Mutations in a minibinder against a Flavobacteriales NUMOD4 domain-containing protein

Target sequence: MSHFVIEKWKEYQIEIPGKVRYAVSNHGRIKSFVDTIESGKILKGAITEGFLFLRYTRQENNKKKYFHHAIHKMVAELFIPKQSDDQEYVLHLDYDKLNNQLYNLKWATYDEMRAHGHKSPAVKEAFKKFQENNIKRDGRKLTSTQVMRIKLKMKRQAEKFSVRKTAKEFNVSEMQIYRIKWGENWGHINV

Starting binder sequence: MKKKFTKGDKKEIREFFMMQFGDVDRDFREEAKEAKSPEERKEIAKEYAEMLEELKNLVKEFLR

The two are predicted to dock like this:
């Protein structure tokens, strides 16, 4: 779908102008150019912490100054209108930090960015490994029947459910009860 | 070769777990409200502090 969208280029205004100018496309590509964007050179960018950056230097008062601009932010700034001022973050909807095509980018508030991040493959993998590691460290294991009893107790008692009392009742660590509780709360993110 | 979390990944992972550990803090507050004596309240506080510290250390070790 997205690869059939006609590629459009817009100049990205830089703080300290020079002979070389820069543009970004709705496909997430970057160019350097002097005269026209059409005659410009496609740049590969630099990868830092998984994101693609435009990097360049300028002279200011005989001092070299280094600049780094995240390509996803450049694309969003030029091609995606914000709905509100508190949308200060740009998300990669498919969690591929190198996919800077317009369809994959969205302005987001801080809360939306955090919620999106919590569903990331990295968080899913970490939660899965944490749950597995916690089980191995506990010297005592609950049976499938005991786990079901605890889940039903949690549902029945709701806010009155006590992790501490339940752990004592089943003679297991409180960590075992929290693991069940957290698994119920976040099971939909594919633990 | 083991796949490594980026600094951004680690930040998101830490924030997710800190939110989960909020359950522990809430449970402490509820148990402390129902404590029958200052001595019991102090014991509950000690148990929860030790557990939270253990959880934080586990996350730190895991993300190493």
């Amino acid at each position: 779908m997205s690869h059939f969208v006609i590629e459009k280029w817009k100049e990205y205004q830089i703080e300290i102008p020079g002979k070389v100018r820069y543009a970004v496309s709705n496909h997430g590509r970057i160019k350097s150019f002097v005269d026209t964007i059409e005659s410009g050179k496609i740049l590969k960018g630099a990868i830092t912490e998984g994101f693609l950056f435009l990097r360049y230097t300028r002279q200011e008062n005989n001092k070299k100054k280094y600049f780094h601009h995240a390509i996803h932010k450049m694309v969003a700034e030029l091609f995606i209108p914000k709905q509100s001022d508190d949308q200060e973050y740009v998300l990669h909807l498919d969690y591929d930090k190198l996919n800077n095509q317009l369809y994959n980018l969205k302005w987001a508030t801080y809360d939306e960015m955090r919620a999106h991040g919590h569903k990331s493959p990295a968080v899913k993998e970490a939660f899965k490994k944490f749950q597995e590691n916690n089980i191995k460290r506990d010297g005592r294991k609950l049976t499938s029947t005991q786990v079901m009893r605890i889940k039903l107790k949690m549902k029945r008692q709701a806010e009155k459910f006590s992790v501490r009392k339940t752990a004592k009742e089943f003679n297991v660590s409180e960590m075992q009860i929290y693991r069940i509780k957290w698994g119920e709360n976040w099971g939909h993110i594919n633990v | 070769m083991k796949k490594k979390f980026t600094k951004g990944d680690k930040k998101e992972i830490r924030e997710f777990f800190m939110m989960q550990f909020g359950d522990v803090d809430r449970d402490f507050r509820e148990e402390a409200k129902e404590a029958k004596s200052p001595e019991e309240r102090k014991e509950i506080a000690k148990e929860y502090a030790e557990m939270l510290e253990e959880l934080k250390n586990l996350v730190k070790e895991f993300l190493r």

The site was largely helical, with the target's Phe127, Phe130, Tyr178, Trp182 and Trp186 bordered by basic residues, including Lys97, Arg114, Arg137 and Arg164. The 64-residue binder met it with two helices. All structures and binding effects were computed from modelled interfaces, not measured.

By the model's reckoning, the I13Y/F62L mutant was a far weaker binder than the starting design. Binder Ile13 had rested on target Ala122, Val123 and Ala126, and binder Phe62 on target Ala126 and Lys129. Tyrosine may have been too bulky for that snug spot, but no reliable complex emerged to show it.

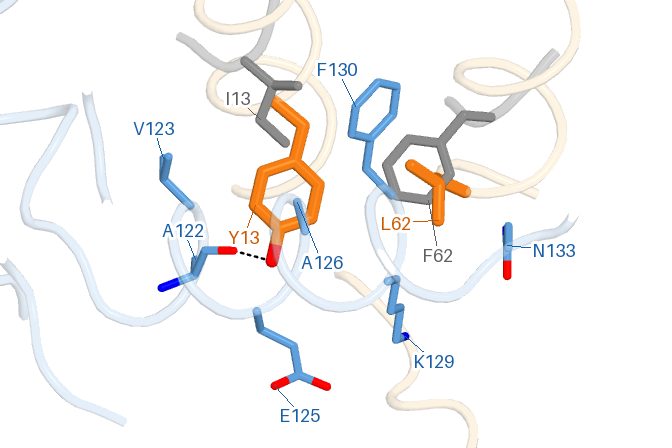
I13Y and F62L near target Ala122, Val123, Ala126 and Lys129, with old side chains gray, new ones orange and target residues blue. Each close-up shows one of several predicted models, with close polar atoms joined by dashes; some don't hold up in repeat predictions, and the text doesn't count them.

The predicted affinity of T6I/E15Y/I44V was much lower than the starting design's. Binder Thr6 had only grazed target Glu49 and Lys97, Glu15 target Arg114 and His118, and Ile44 target Arg164. The mutant's placement was uncertain, and such marginal contacts did not explain the loss.

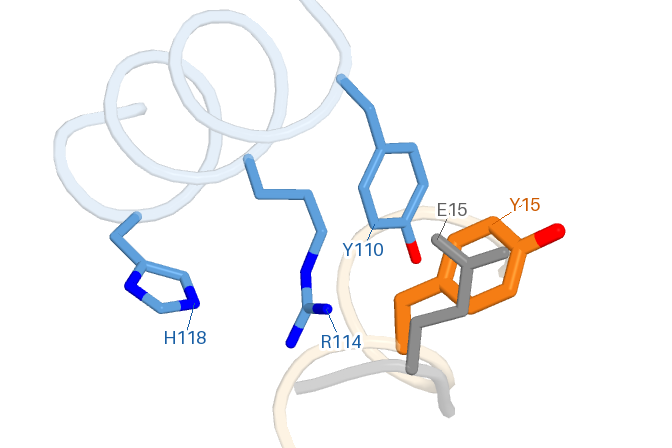
E15Y near target Tyr110, Arg114 and His118.

With F17I/Q20H/I44S applied, modelled binding was greatly reduced. Binder Phe17 had packed against target Phe127 and Phe130, and Gln20 had hydrogen-bonded to target Trp182 and Trp186, whereas Ile44 was peripheral. Disturbing the aromatic patch was a plausible cause, though the mutant gave no dependable pose.

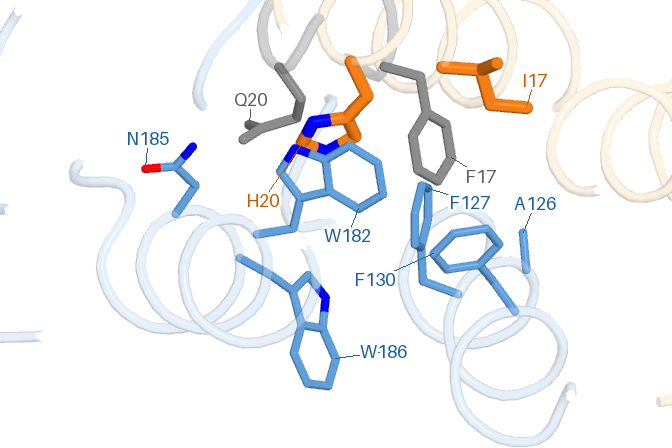
Q20H and F17I near target Phe127, Phe130, Trp182 and Trp186.

On this prediction, F5M/D9R/M19I made binding much weaker. Binder Phe5 had lain on target Ala122, Glu125 and Ala126, Met19 on target His118 and Trp186, and Asp9 had formed a salt bridge with target Lys97. No clear binding mode remained, perhaps because arginine put a positive charge beside that lysine.

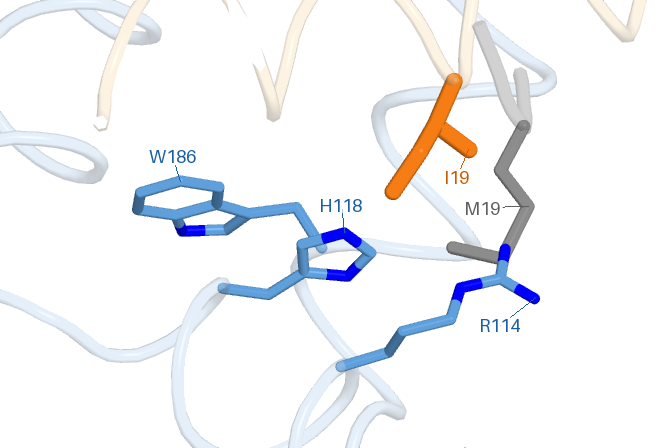
M19I near target Arg114, His118 and Trp186.

For F5M/D27E, computed binding went down sharply, and the binder's position became uncertain. Binder Asp27 had hydrogen-bonded to target Tyr178 and paired with target Lys181. Glutamate kept the charge but may have overreached these partners; losing the binder's Phe5 ring could also have mattered.

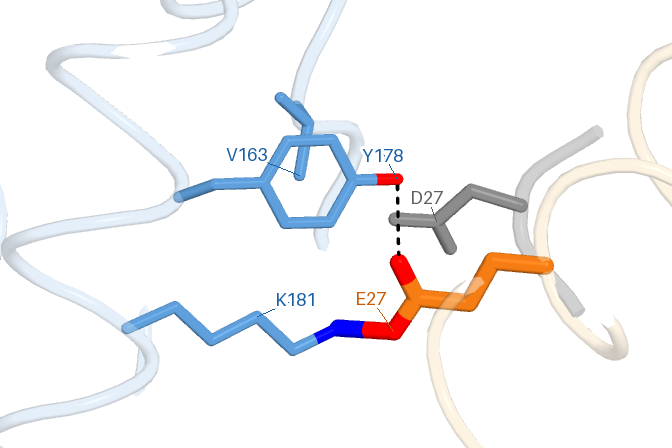
D27E near target Val163, Tyr178 and Lys181.

Carrying Q20Y/E61D/F62R, the modelled complex appeared less stable than the starting one. Tyrosine replaced the binder glutamine bonded to target Trp182 and Trp186, arginine replaced a ring beside target Lys129, and binder Glu61 had merely brushed target Arg137. Crowding or charge repulsion was possible, but no trustworthy pose was obtained.

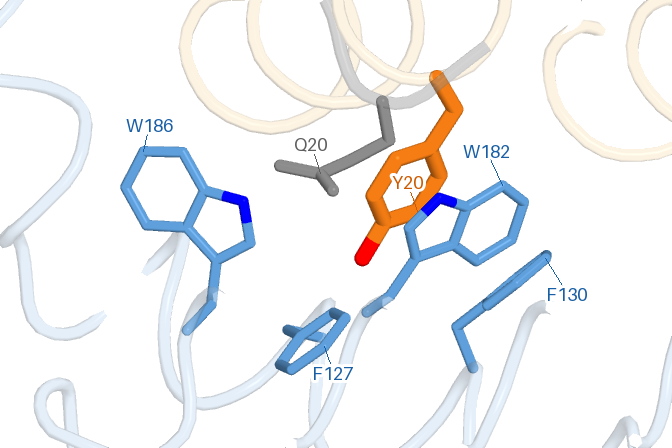
Q20Y, laid onto the earlier design's pose, near target Phe127, Phe130, Trp182 and Trp186.

The model rated F21Y/V59S/E61Q a far weaker binder than the starting design. Binder Phe21 had touched target Trp182 and Val59 target Phe130, with Glu61 at the fringe. Hydroxyl groups may have suited these nonpolar contacts poorly, although the mutant could not be placed with confidence.

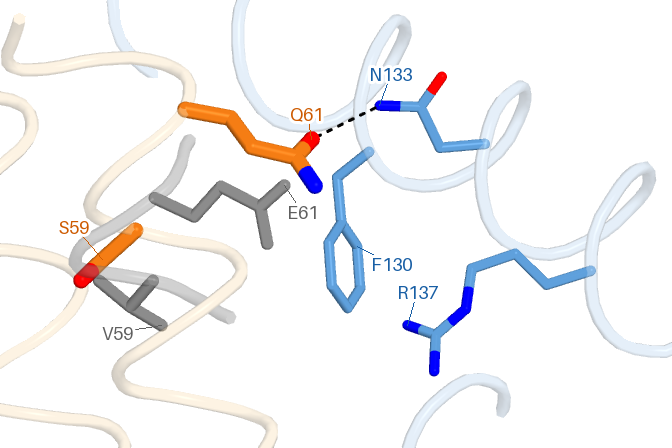
E61Q and V59S near target Phe130, Asn133 and Arg137.

Seemingly, D9K/E15A had much lower predicted affinity than the starting design. It removed binder Glu15 from the vicinity of target Arg114 and again reversed the charge facing target Lys97. No settled pose emerged, but both mutants with a basic residue at binder position 9 were consistent with repulsion.

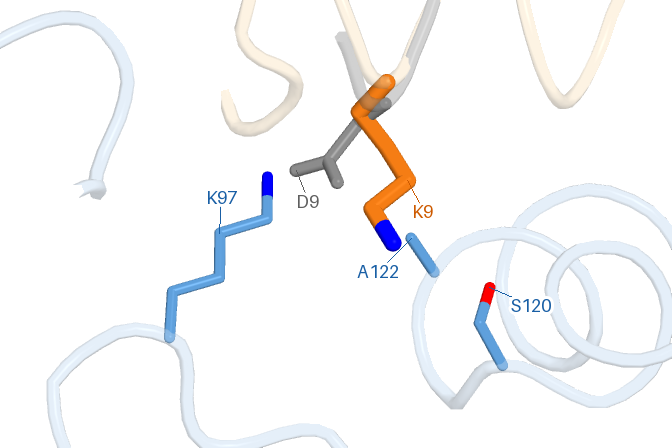
D9K, laid onto the earlier design's pose, near target Lys97, Ser120 and Ala122.

With I13M/D23R/V59L, binding was expected to be greatly reduced. Longer side chains replaced binder Ile13, against target Ala122, Val123 and Ala126, and Val59, against target Phe130. Arginine replaced binder Asp23, a hydrogen-bond partner of target Trp182. Without a credible pose, shape and charge effects could not be separated.

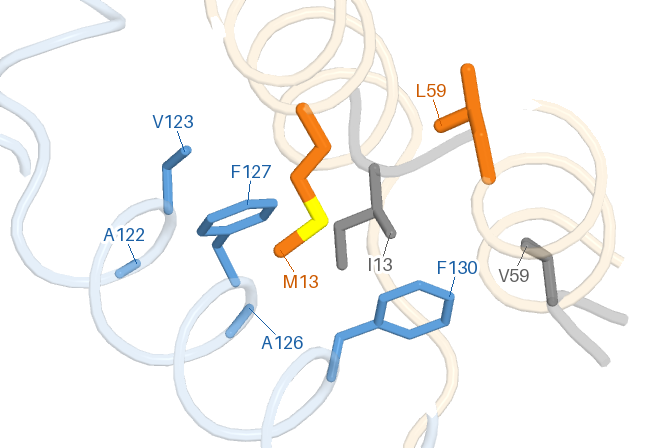
I13M and V59L near target Ala122, Val123, Ala126 and Phe130.

E12K/E34V was predicted to make binding much weaker and left no well-defined complex. Binder Glu12 had sat loosely by target Gly117, His118, Ser120 and Val123, and Glu34 by target Lys165. Little direct contact was at stake, so the added net positive charge may have opposed the basic site.

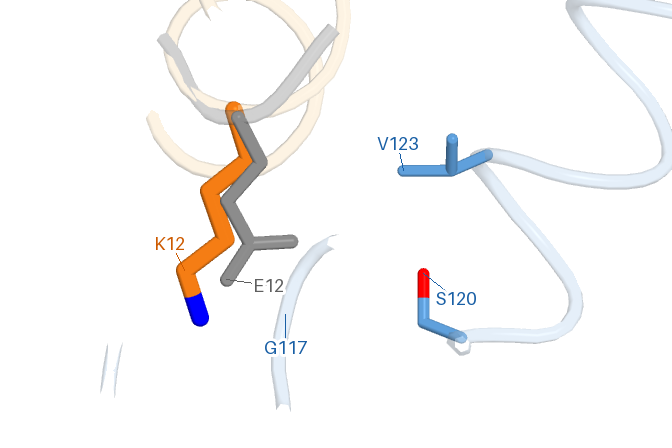
E12K near target Gly117, Ser120 and Val123.

For F5V/I13T/Q20W, modelled binding fell steeply. The mutations shrank binder Phe5 and Ile13, both against target Ala122 and Ala126, and put a large ring at binder position 20, beside target Trp182 and Trp186. Lost packing and crowding were both plausible, but the pose was too uncertain to tell.

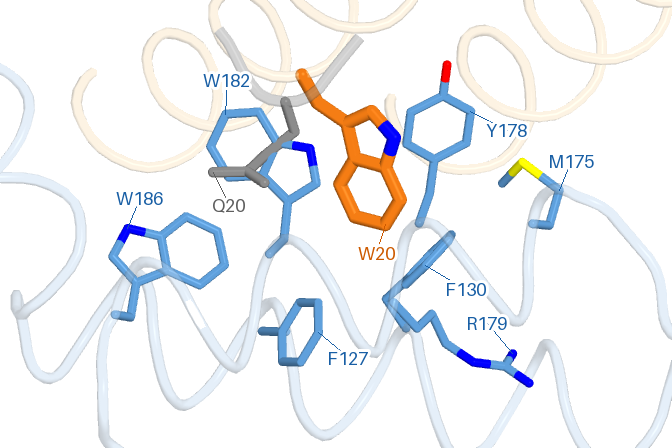
Q20W near target Phe127, Phe130, Trp182 and Trp186.

Carrying K7E/M19D/Q20M, the predicted complex appeared far more stable than the starting one, and this mutant became the best design so far. Binder Met20 gave up glutamine's side-chain hydrogen bonding but packed against target Phe127, Phe130, Trp182 and Trp186, suggesting that a flexible nonpolar chain fitted where histidine, tyrosine and tryptophan may not have. Binder Asp19 kept methionine's contacts with target His118 and Trp186, adding a hydrogen bond to His118 and a salt bridge to target Arg114. Binder Glu7 lost lysine's contact with target Glu49. The gain could not be assigned to any single mutation.

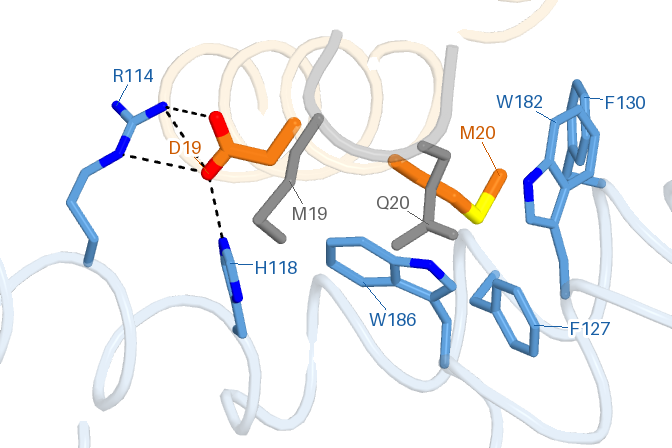
Q20M and M19D near target Arg114, His118, Phe127, Phe130, Trp182 and Trp186.

By the model's reckoning, V24I/M51T/F62A bound about as well as the best design so far, and it was not kept. Binder Ile24 retained valine's contacts with target Tyr178 and Trp182. Binder Thr51 largely lost methionine's packing on target Glu174, Met175 and Tyr178, while Ala62 touched target Lys129 and Phe130 instead of Ala126 and Lys129. A new salt bridge from binder Glu40 to target Arg164 may have helped compensate.

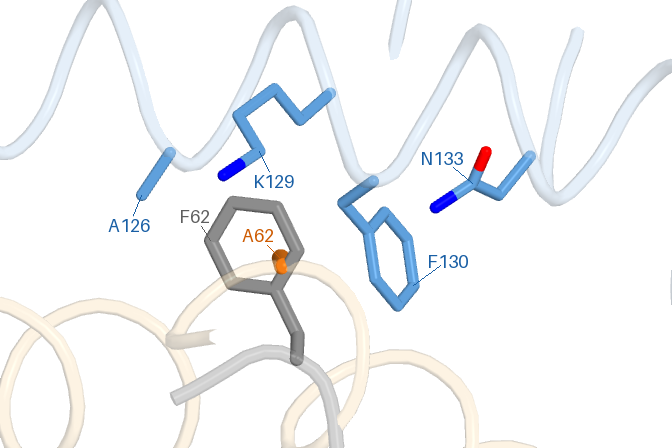
F62A near target Ala126, Lys129 and Phe130.

The computed affinity of K11Y/E12D/E31D was higher than that of the best design so far, which it replaced. Binder Tyr11 packed on target Glu49 and Phe51, where lysine had made no lasting contact. Binder Asp12 traded a hydrogen bond to target Ser120 for a salt bridge with target Lys97, and Asp31 traded one to target Ser162 for contact with target Arg164. The new packing and charge pair probably outweighed the losses, which included binder Phe21's aromatic contacts.

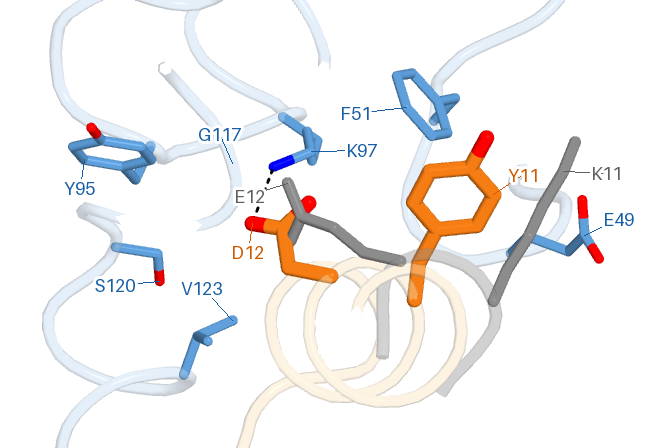
E12D and K11Y near target Glu49, Phe51, Lys97 and Ser120.

With F5M/L58Y applied, predicted binding was enhanced, making this the best design so far. Binder Tyr58 kept leucine's contact with target Phe130 and exchanged packing on target Arg137 for a hydrogen bond to target Asn133, while binder Glu50 now paired with Arg137. Binder Met5 lost phenylalanine's contacts with target Ala122 and Glu125, so tyrosine was the likelier contributor, though it was not tested alone. Tolerance of F5M here also cast suspicion on its earlier partners, including D27E, albeit in a different background.

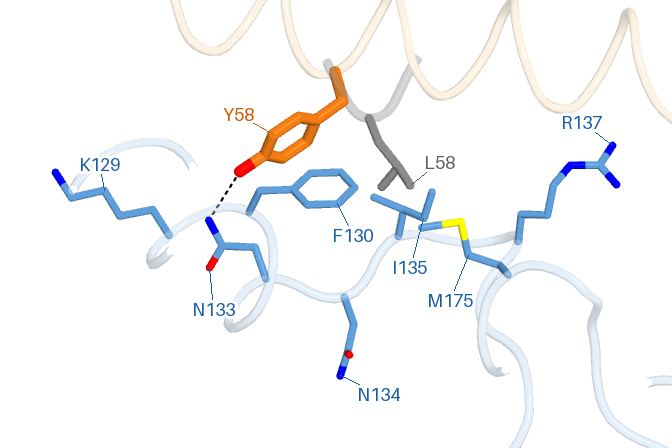
L58Y near target Phe130, Asn133 and Arg137.

On this prediction, M1Q/L52V left binding about the same, and it was set aside. Neither binder position held a steady contact with the target before or after, which presumably explained the tolerance.

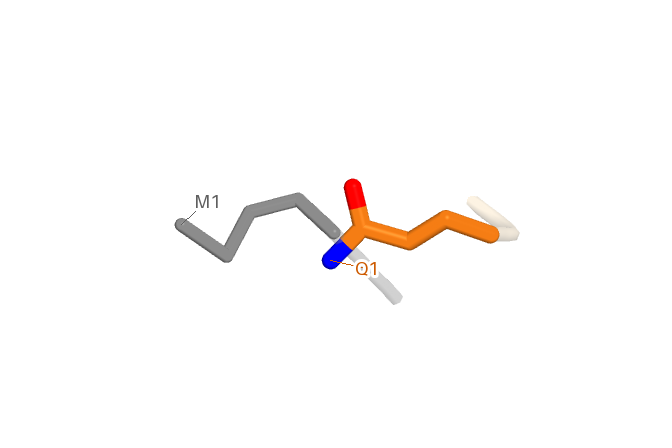
M1Q, with the old binder laid onto the new pose and no target residue close enough to draw.

For D25E/K46Q, modelled binding stayed roughly level, and the best design so far was retained. Both binder positions remained out of regular contact with the target, so removing a positive charge there apparently mattered little.

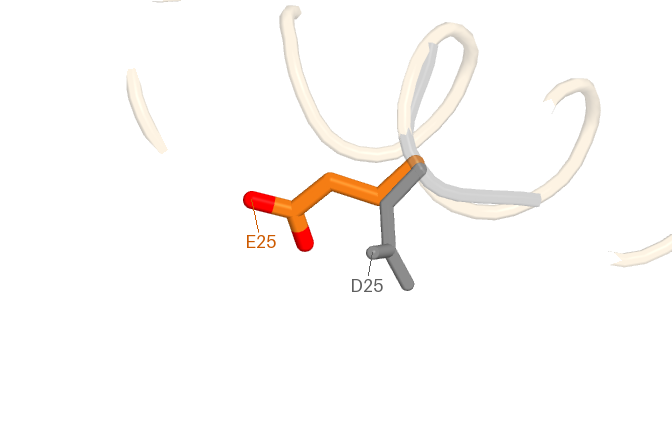
D25E, with no target residue close enough to draw.

Carrying V24I/K46Q, the computed complex appeared about as stable as the best design so far, and the mutations were not adopted. Binder Ile24 again matched valine's contacts with target Tyr178 and Trp182, and Gln46 stayed off the interface. New salt bridges from binder Glu40 and Glu43 to target Arg164 may have offset the lost hydrogen bond between binder Tyr58 and target Asn133.

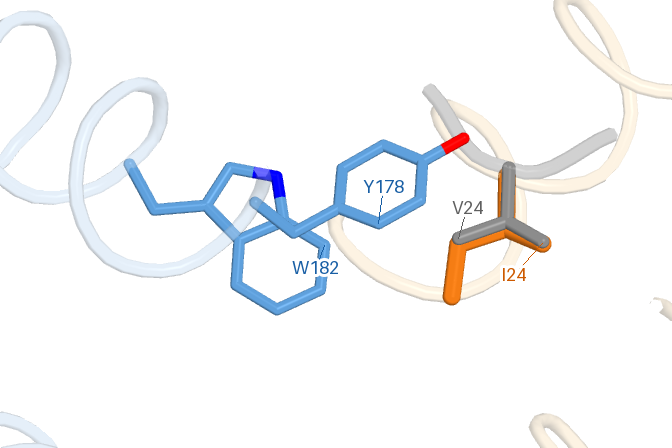
V24I near target Tyr178 and Trp182.

The best design overall combined F5M, K7E, K11Y, E12D, M19D, Q20M, E31D and L58Y. It had a confidently modelled interface and was predicted to bind far better than the start.

Final binder sequence: MKKKMTEGDKYDIREFFMDMFGDVDRDFREDAKEAKSPEERKEIAKEYAEMLEELKNYVKEFLR

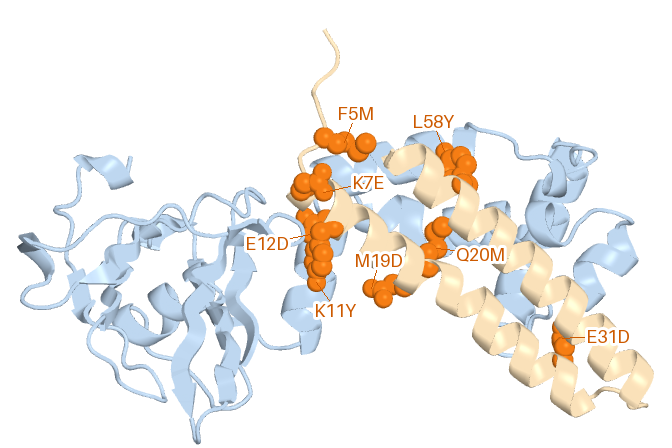
The whole final complex, with the target pale blue, the binder pale orange and side chains that differ from the start as orange spheres.

The predictions favored a nonpolar center edged with acids, although mutations were always tested in groups. At the center, binder Met20, Phe16 and Phe17 together covered target Phe127, Phe130, Trp182 and Trp186. Binder Ile13 fitted against target Ala122, Val123 and Ala126, and valine or isoleucine at position 24 against target Tyr178 and Trp182. Binder Asp23 and Asp27 hydrogen-bonded to target Trp182 and Tyr178, respectively. Around them, the favored design paired binder Asp12 with target Lys97, Glu15 and Asp19 with target Arg114, Glu34 with target Lys165, Glu47 with target Arg164, and Glu50 and Glu54 with target Arg137. Tyrosines at binder positions 11 and 58 extended the interface to target Phe51 and Asn133. The predictions disfavored mutants carrying basic residues at binder positions 9, 12 or 23, rings at position 20, or replacements for Ile13, Phe17 or Asp27.